The target was the molybdopterin synthase sulfur carrier subunit from Synergistota.

Target sequence: MIKVLFFASIRERTMEKETEVEGAPATMEALLRLLCTRYGPDFEAEVFDGGSLSSRLIILVNGRHIAHTGGPGTPLRDGDTVAVFPLIGGG

Starting minibinder sequence: NNNEGVKVSAATLVQMLEYVEKQLEKMATPKDKKKIKAIKQLRKFRKYLEKKVKKDPKVMATKGEKKEMSRLMKIAMKLI

The predicted pose of the binder on its target:
């Protein structure tokens, strides 16, 4: 079970504050792809830009920014908490 | 004018700030001056926004408040 927390405009796409994901996705990208199938194309457009992870997102795994843990390849484990925010104030 | 595109409530900024403060607090040691300074700045801004939200829970963040949020998030993301 991986817990995913949604903030700000991301929450508007999911209509949920949080969700849980079973199936043990191995990486952040695998998790995000699963969430795209759950929440649909408007969520996907917020998360991915041209097939790559959007630079307009901030993603933390257990409080650590994924830029420091492997980006989209960041490994995930059962019991992890993922937090997804939009970048604020960038225009 | 569309107010720089992205609209966000002050309450939403409070939620984001609270989460990031908590993550930094878990990571900081007493000797980590950069994290401690960042926590104090995030907390000060969150407390300011909380007073606005108490008066009007639906109040939207101003342009200046969004710029301050962006500045603080850049500092925090380098530290976590």
């Amino acid at each position: 079970m991986i817990k995913v927390l949604f903030f700000a405009s991301i929450r508007e796409r999911t209509m949920e504050k949080e969700t849980e994901v079973e199936g043990a996705p191995a990486t952040m990208e695998a998790l995000l792809r699963l969430l795209c199938t759950r929440y649909g194309p408007d969520f996907e457009a917020e998360v991915f830009d041209g097939g790559s992870l959007s630079s307009r997102l901030i993603i933390l795994v257990n409080g650590r920014h994924i830029a420091h843990t492997g980006g989209p390849g960041t490994p995930l484990r059962d019991g992890d908490t993922v937090a997804v925010f939009p970048l604020i104030g960038g225009g | 004018n569309n107010n720089e595109g992205v609209k966000v409530s002050a309450a939403t900024l409070v939620q984001m700030l609270e989460y990031v403060e908590k993550q930094l607090e878990k990571m900081a040691t007493p000797k980590d001056k950069k994290k401690i300074k960042a926590i104090k700045q995030l907390r000060k801004f969150r407390k300011y926004l909380e007073k606005k939200v108490k008066k009007d829970p639906k109040v939207m963040a101003t342009k200046g408040e969004k710029k301050e949020m962006s500045r603080l998030m850049k500092i925090a993301m380098k530290l976590i």

All structures and effects on binding described here were computed, so they are plausible estimates from a structure prediction model rather than measurements.

The first step was K66F, in helix 3 of the binder, where the lysine lay against the target's I88. Predicted binding was much weaker, and the starting design remained the incumbent, the best design so far. The variant could not be placed reliably on the target, so its contacts offered no explanation. Possibly a rigid ring did not fit where a flexible lysine had.

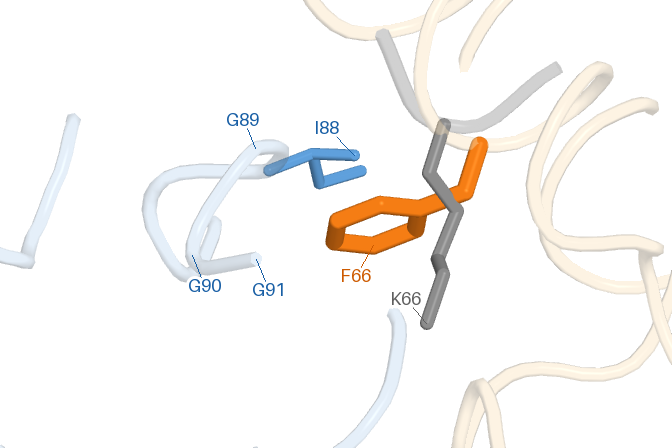
K66F is shown with the old side chain in gray, the new one in orange and target residues I88, G89, G90 and G91 in blue. Dashes in these pictures mark polar contacts in a single prediction; the discussion ignores those that don't recur across predictions.

I80R changed the binder's C-terminal residue, whose side chain touched the target's L60 while its backbone formed hydrogen bonds to R64, H65 and H68. The replacement was predicted to be severely damaging and was dropped. No trustworthy pose emerged, but a charged arginine was presumably a poor partner for the nonpolar L60.

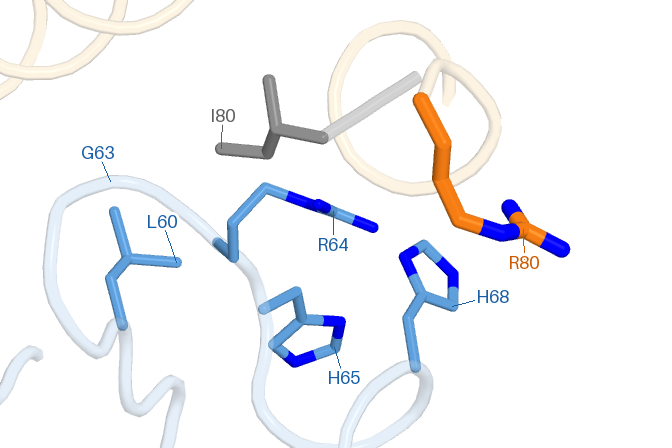
I80R is laid onto the earlier design's pose, beside target residues L60, G63, R64, H65 and H68.

In helix 1, L13F replaced a leucine that also rested on the target's I88. This variant ranked lower than the incumbent and was set aside. Its bound arrangement was uncertain. Since both side chains are hydrophobic, the greater bulk or flat shape of phenylalanine was the more likely problem.

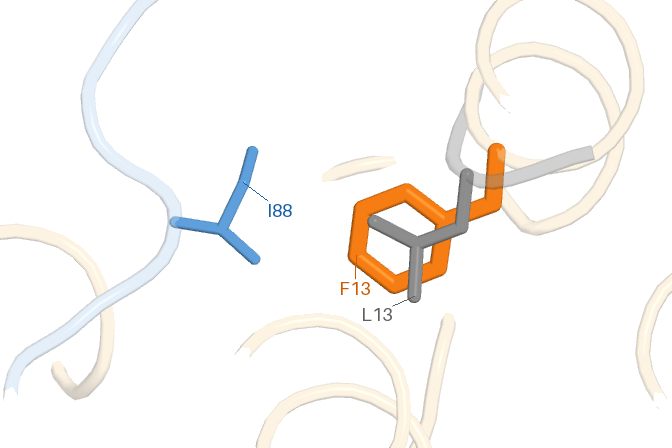
L13F appears next to the target's I88.

K66D put an aspartate in place of the binder lysine that leaned on the target's I88. It was computed to be highly unfavorable, and the lysine stayed. Again there was no dependable pose to inspect. With both an aromatic and a short acidic residue faring badly, one inference was that the site suited lysine's long, flexible chain, perhaps along with its positive charge.

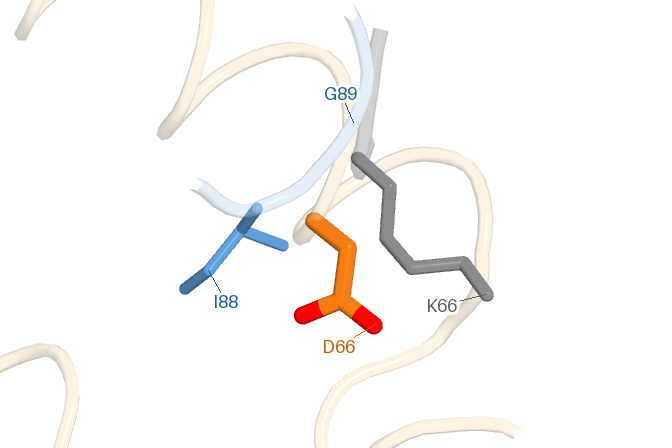
K66D is shown with target residues I88 and G89.

M16G removed a helix 1 side chain that nestled among the target's F7, F85 and I88. The replacement was predicted to impair binding and was not kept. Glycine only grazed F7 and F85. Elsewhere, the binder's L13 and M69 came away from I88, and its I80 lost the backbone hydrogen bond to the target's H68. The methionine probably filled a hydrophobic space and helped seat its neighbors.

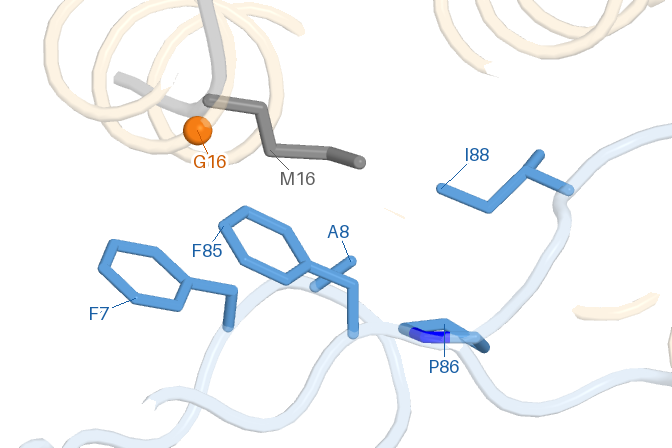
M16G is drawn among target residues F7, A8, F85, P86 and I88.

The next step, K78Y, altered a helix 3 lysine that only brushed the target's H68. It was predicted to be tolerated, with no clear gain, so the incumbent stood. Tyrosine made equally faint contact with H68, suggesting that this position contributed little. The hydrogen bond from the binder's I80 backbone to H68 disappeared at no evident cost.

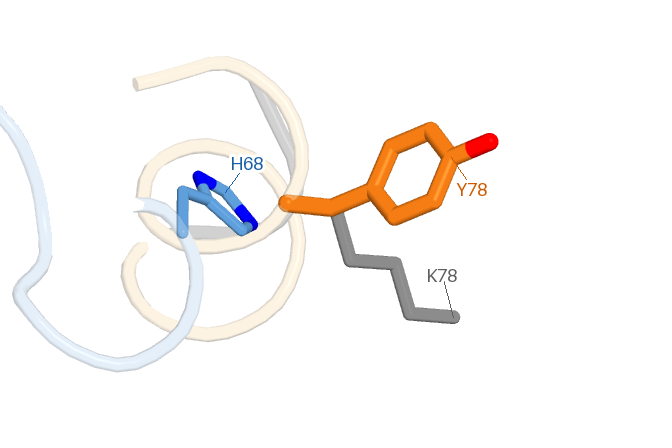
K78Y is shown beside the target's H68.

S70G took the side chain off a helix 3 serine that was in marginal contact with the target's I88 and G89. Predicted binding was stronger, and this variant became the incumbent. The glycine backbone formed a hydrogen bond with the backbone of I88, although the bond between the binder's I80 and the target's H68 was lost. Glycine usually destabilizes a helix, but here its small size may have let the two main chains approach closely enough to pair.

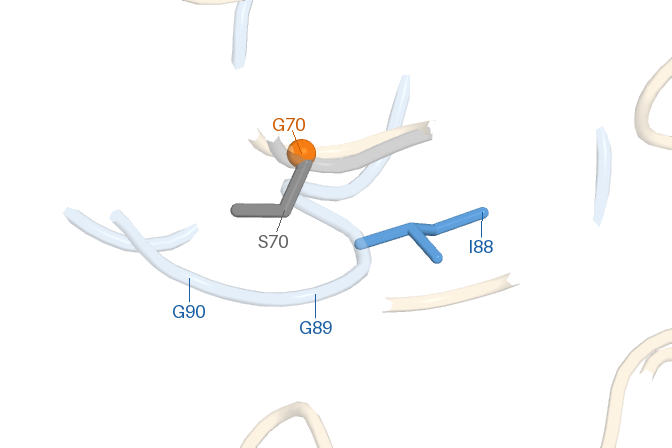
S70G appears with target residues I88, G89 and G90.

On the design carrying G70, M16A shortened the methionine that contacted the target's F7, F85 and I88. The variant ranked far lower and was discarded. Alanine still touched both phenylalanines but no longer reached I88, and a hydrogen bond gained between the binder's Q15 and the target's R11 did not compensate. A methyl group was apparently too small to span this hydrophobic patch.

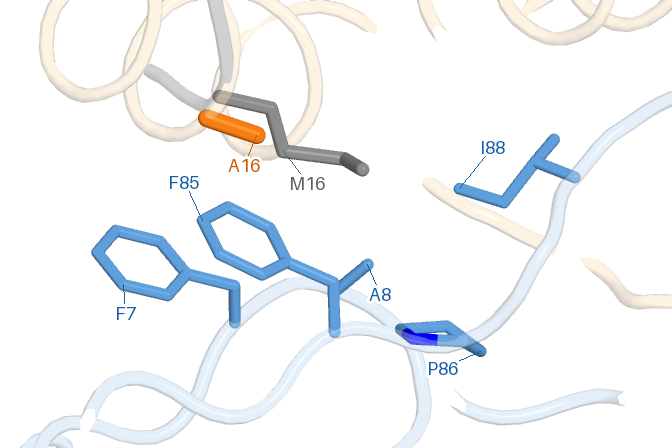
M16A is shown with target residues F7, A8, F85, P86 and I88.

I80L exchanged the terminal isoleucine for its isomer. In the incumbent, that residue sat against the target's L60 and shared a main-chain hydrogen bond with H65. The replacement was predicted to be advantageous and was carried forward with G70. Leucine kept both interactions and regained the backbone hydrogen bond to the target's R64 seen in the starting design. Moving the branch point farther from the main chain may have let the terminus settle better while still covering L60.

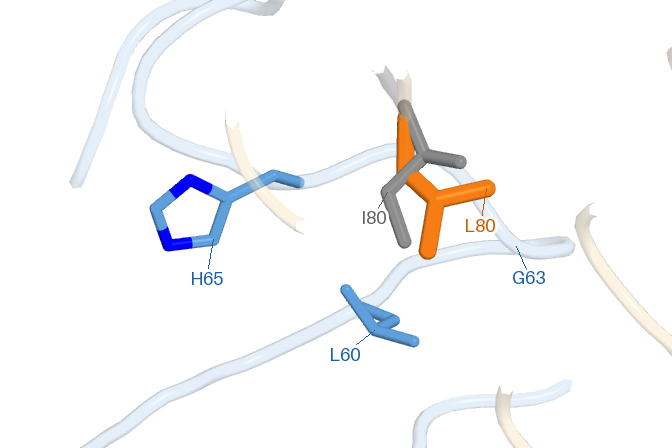
I80L is drawn near target residues L60, G63 and H65.

M16W placed tryptophan where the binder's methionine met the target's F7, F85 and I88. This was predicted to impair binding greatly, and the methionine was retained. The indole lay against A8, F85, P86 and I88 on the target but had left F7. Taken with the glycine and alanine variants, this suggested that the site needed a side chain long enough to fill it and pliable enough to follow its shape.

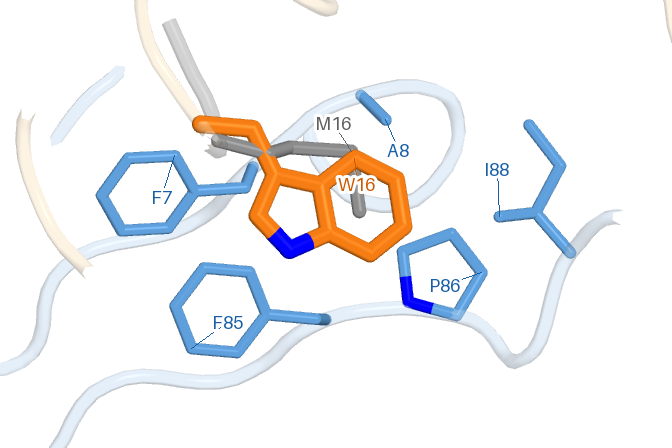
M16W appears among target residues F7, A8, F85, P86 and I88.

Farther along helix 1, Q23D replaced a glutamine that rested on the target's G63. The change was computed to be strongly unfavorable and was not adopted. Aspartate touched G63 too, so the contacts did not account for the result. One possibility was the cost of partly burying a negative charge against the target's backbone.

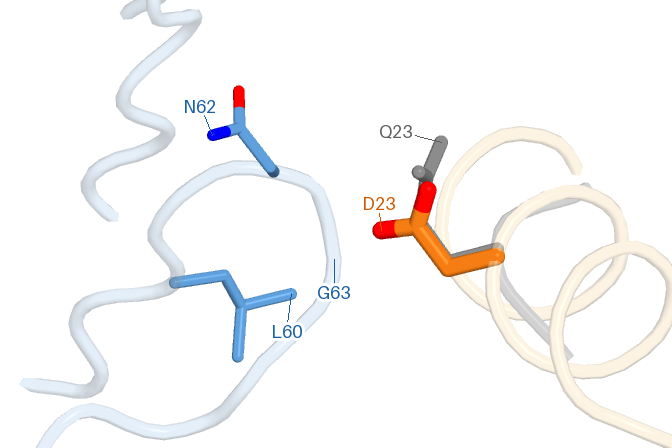
Q23D is shown with target residues L60, N62 and G63.

T12E introduced a glutamate in helix 1, where threonine touched the target's A8. It was predicted to improve binding and joined G70 and L80 in the incumbent. The glutamate kept the A8 contact but also lay near the target's own E12, a pairing of like charges that would ordinarily repel. The contacts therefore did not explain the gain. Glutamate favors helices more than threonine does, which may have helped.

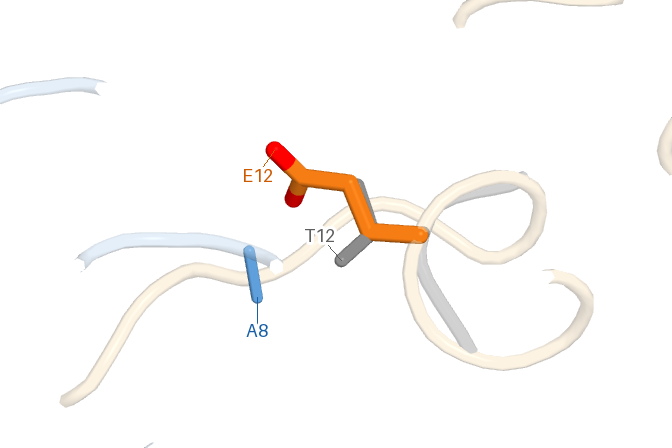
T12E is drawn beside the target's A8.

In the binder's N-terminal loop, N2P replaced an asparagine that had only a glancing contact with the target's R56. Predicted binding was essentially unchanged, and the incumbent was kept. Proline made no consistent contact with the target, so the position probably lay too far out to matter much.

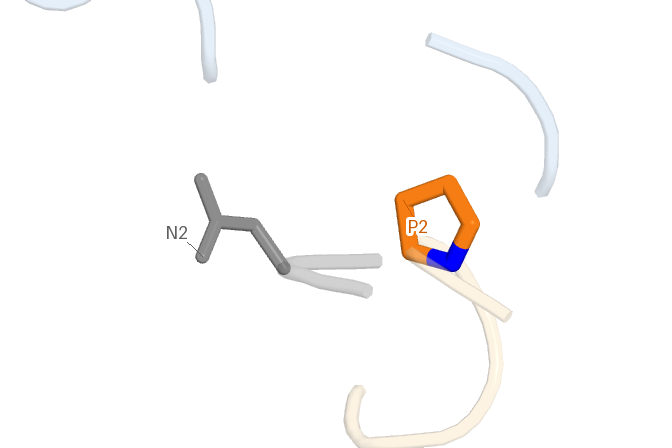
N2P is shown with the old binder laid onto the new pose and no target residue close enough to be drawn.

E12L swapped out the binder's glutamate, which touched the target's A8 and sat near the target's E12. The replacement was predicted to be very damaging, so the glutamate remained. Leucine preserved the A8 contact and removed the like-charge pairing, leaving no obvious cause in the contacts. As both threonine and glutamate had fared better, the position may have been exposed enough to prefer a polar residue.

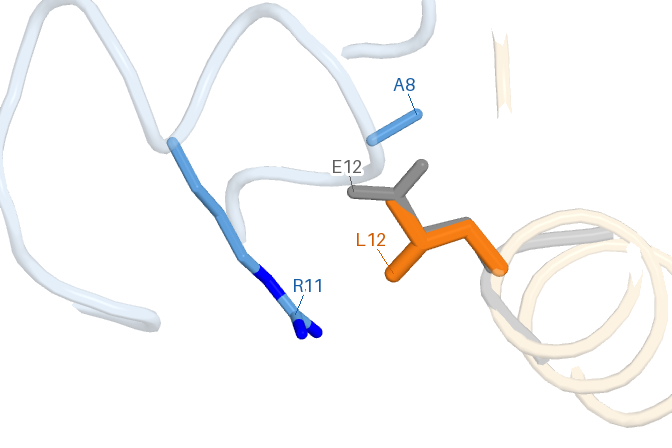
The binder's E12L appears with target residues A8 and R11.

L80Y changed the terminal leucine, which covered the target's L60 and hydrogen bonded through its backbone to R64 and H65. The variant ranked far below the incumbent and was rejected. Tyrosine formed a hydrogen bond to the backbone of the target's G63 and lay against G63, R64, H65 and H68. The binder's V6 and M73 also gained contacts with the target's P86 and I58, respectively, and its M77 backbone bonded to H68. These additions apparently could not make up for losing the L60 contact and the terminal backbone hydrogen bonds.

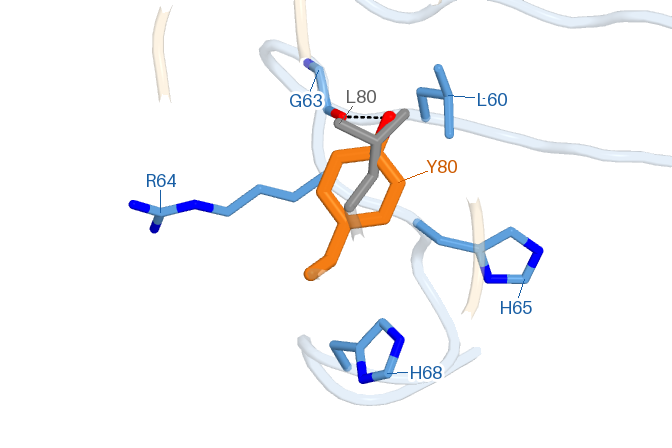
L80Y is drawn with target residues L60, G63, R64, H65 and H68.

N3Y replaced an asparagine in the binder's N-terminal loop that lay against the target's L87. It was computed to be about neutral and was not carried forward. Tyrosine gave up L87 and only skimmed the target's R56, which implied that the L87 contact was worth little.

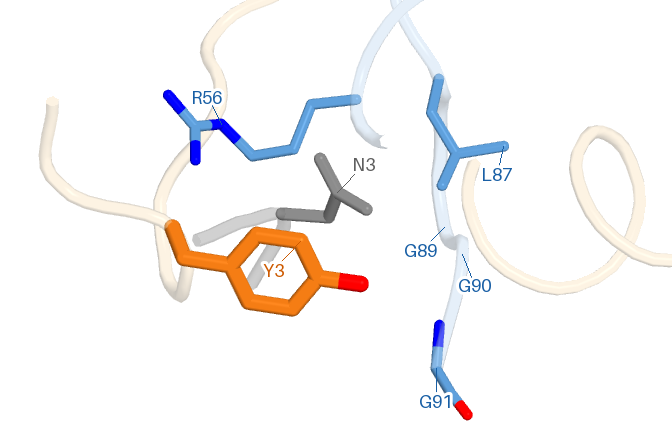
N3Y is shown with target residues R56, L87, G89, G90 and G91.

The best design overall combined T12E, S70G and I80L. It ranked far higher than the starting design, and its interface was predicted with confidence.

Final sequence: NNNEGVKVSAAELVQMLEYVEKQLEKMATPKDKKKIKAIKQLRKFRKYLEKKVKKDPKVMATKGEKKEMGRLMKIAMKLL

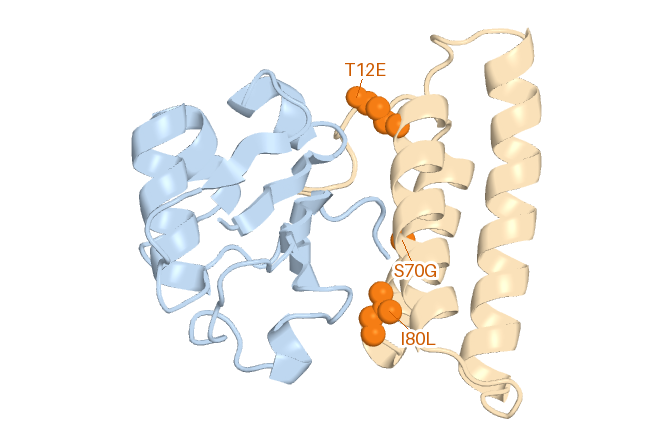
The whole final complex is shown with the target in pale blue, the binder in pale orange and the side chains that differ from the start as orange spheres.

The predictions favored a binder that covered the target's hydrophobic strands and the loop around I88 with closely fitting side chains. From helix 1, M16 bridged the target's F7, F85 and I88, while L13 touched I88, as did K66 from helix 3. Methionine was preferred at position 16 over both smaller and bulkier residues, leucine at 13 over phenylalanine, and lysine at 66 over phenylalanine or aspartate. The binder's Y19 spread across the target's L5, F7, L60, A83 and F85. Its V20, M69 and M77 extended the nonpolar surface, and its Q15 bonded to the target's R11, but none of these positions was varied.

Around that core, the predictions favored glycine at binder position 70, probably for a close approach to the I88 loop, and leucine at 80, with its side chain on the target's L60 and its backbone bonded to R64 and H65. They preferred glutamate at 12 and neutral glutamine at 23, while the replacements tried at 2, 3 and 78 made little difference. The choices they argued against were aromatic rings at 13, 16, 66 and 80, very small residues at 16, aspartate at 23 or 66, arginine at 80 and leucine at 12.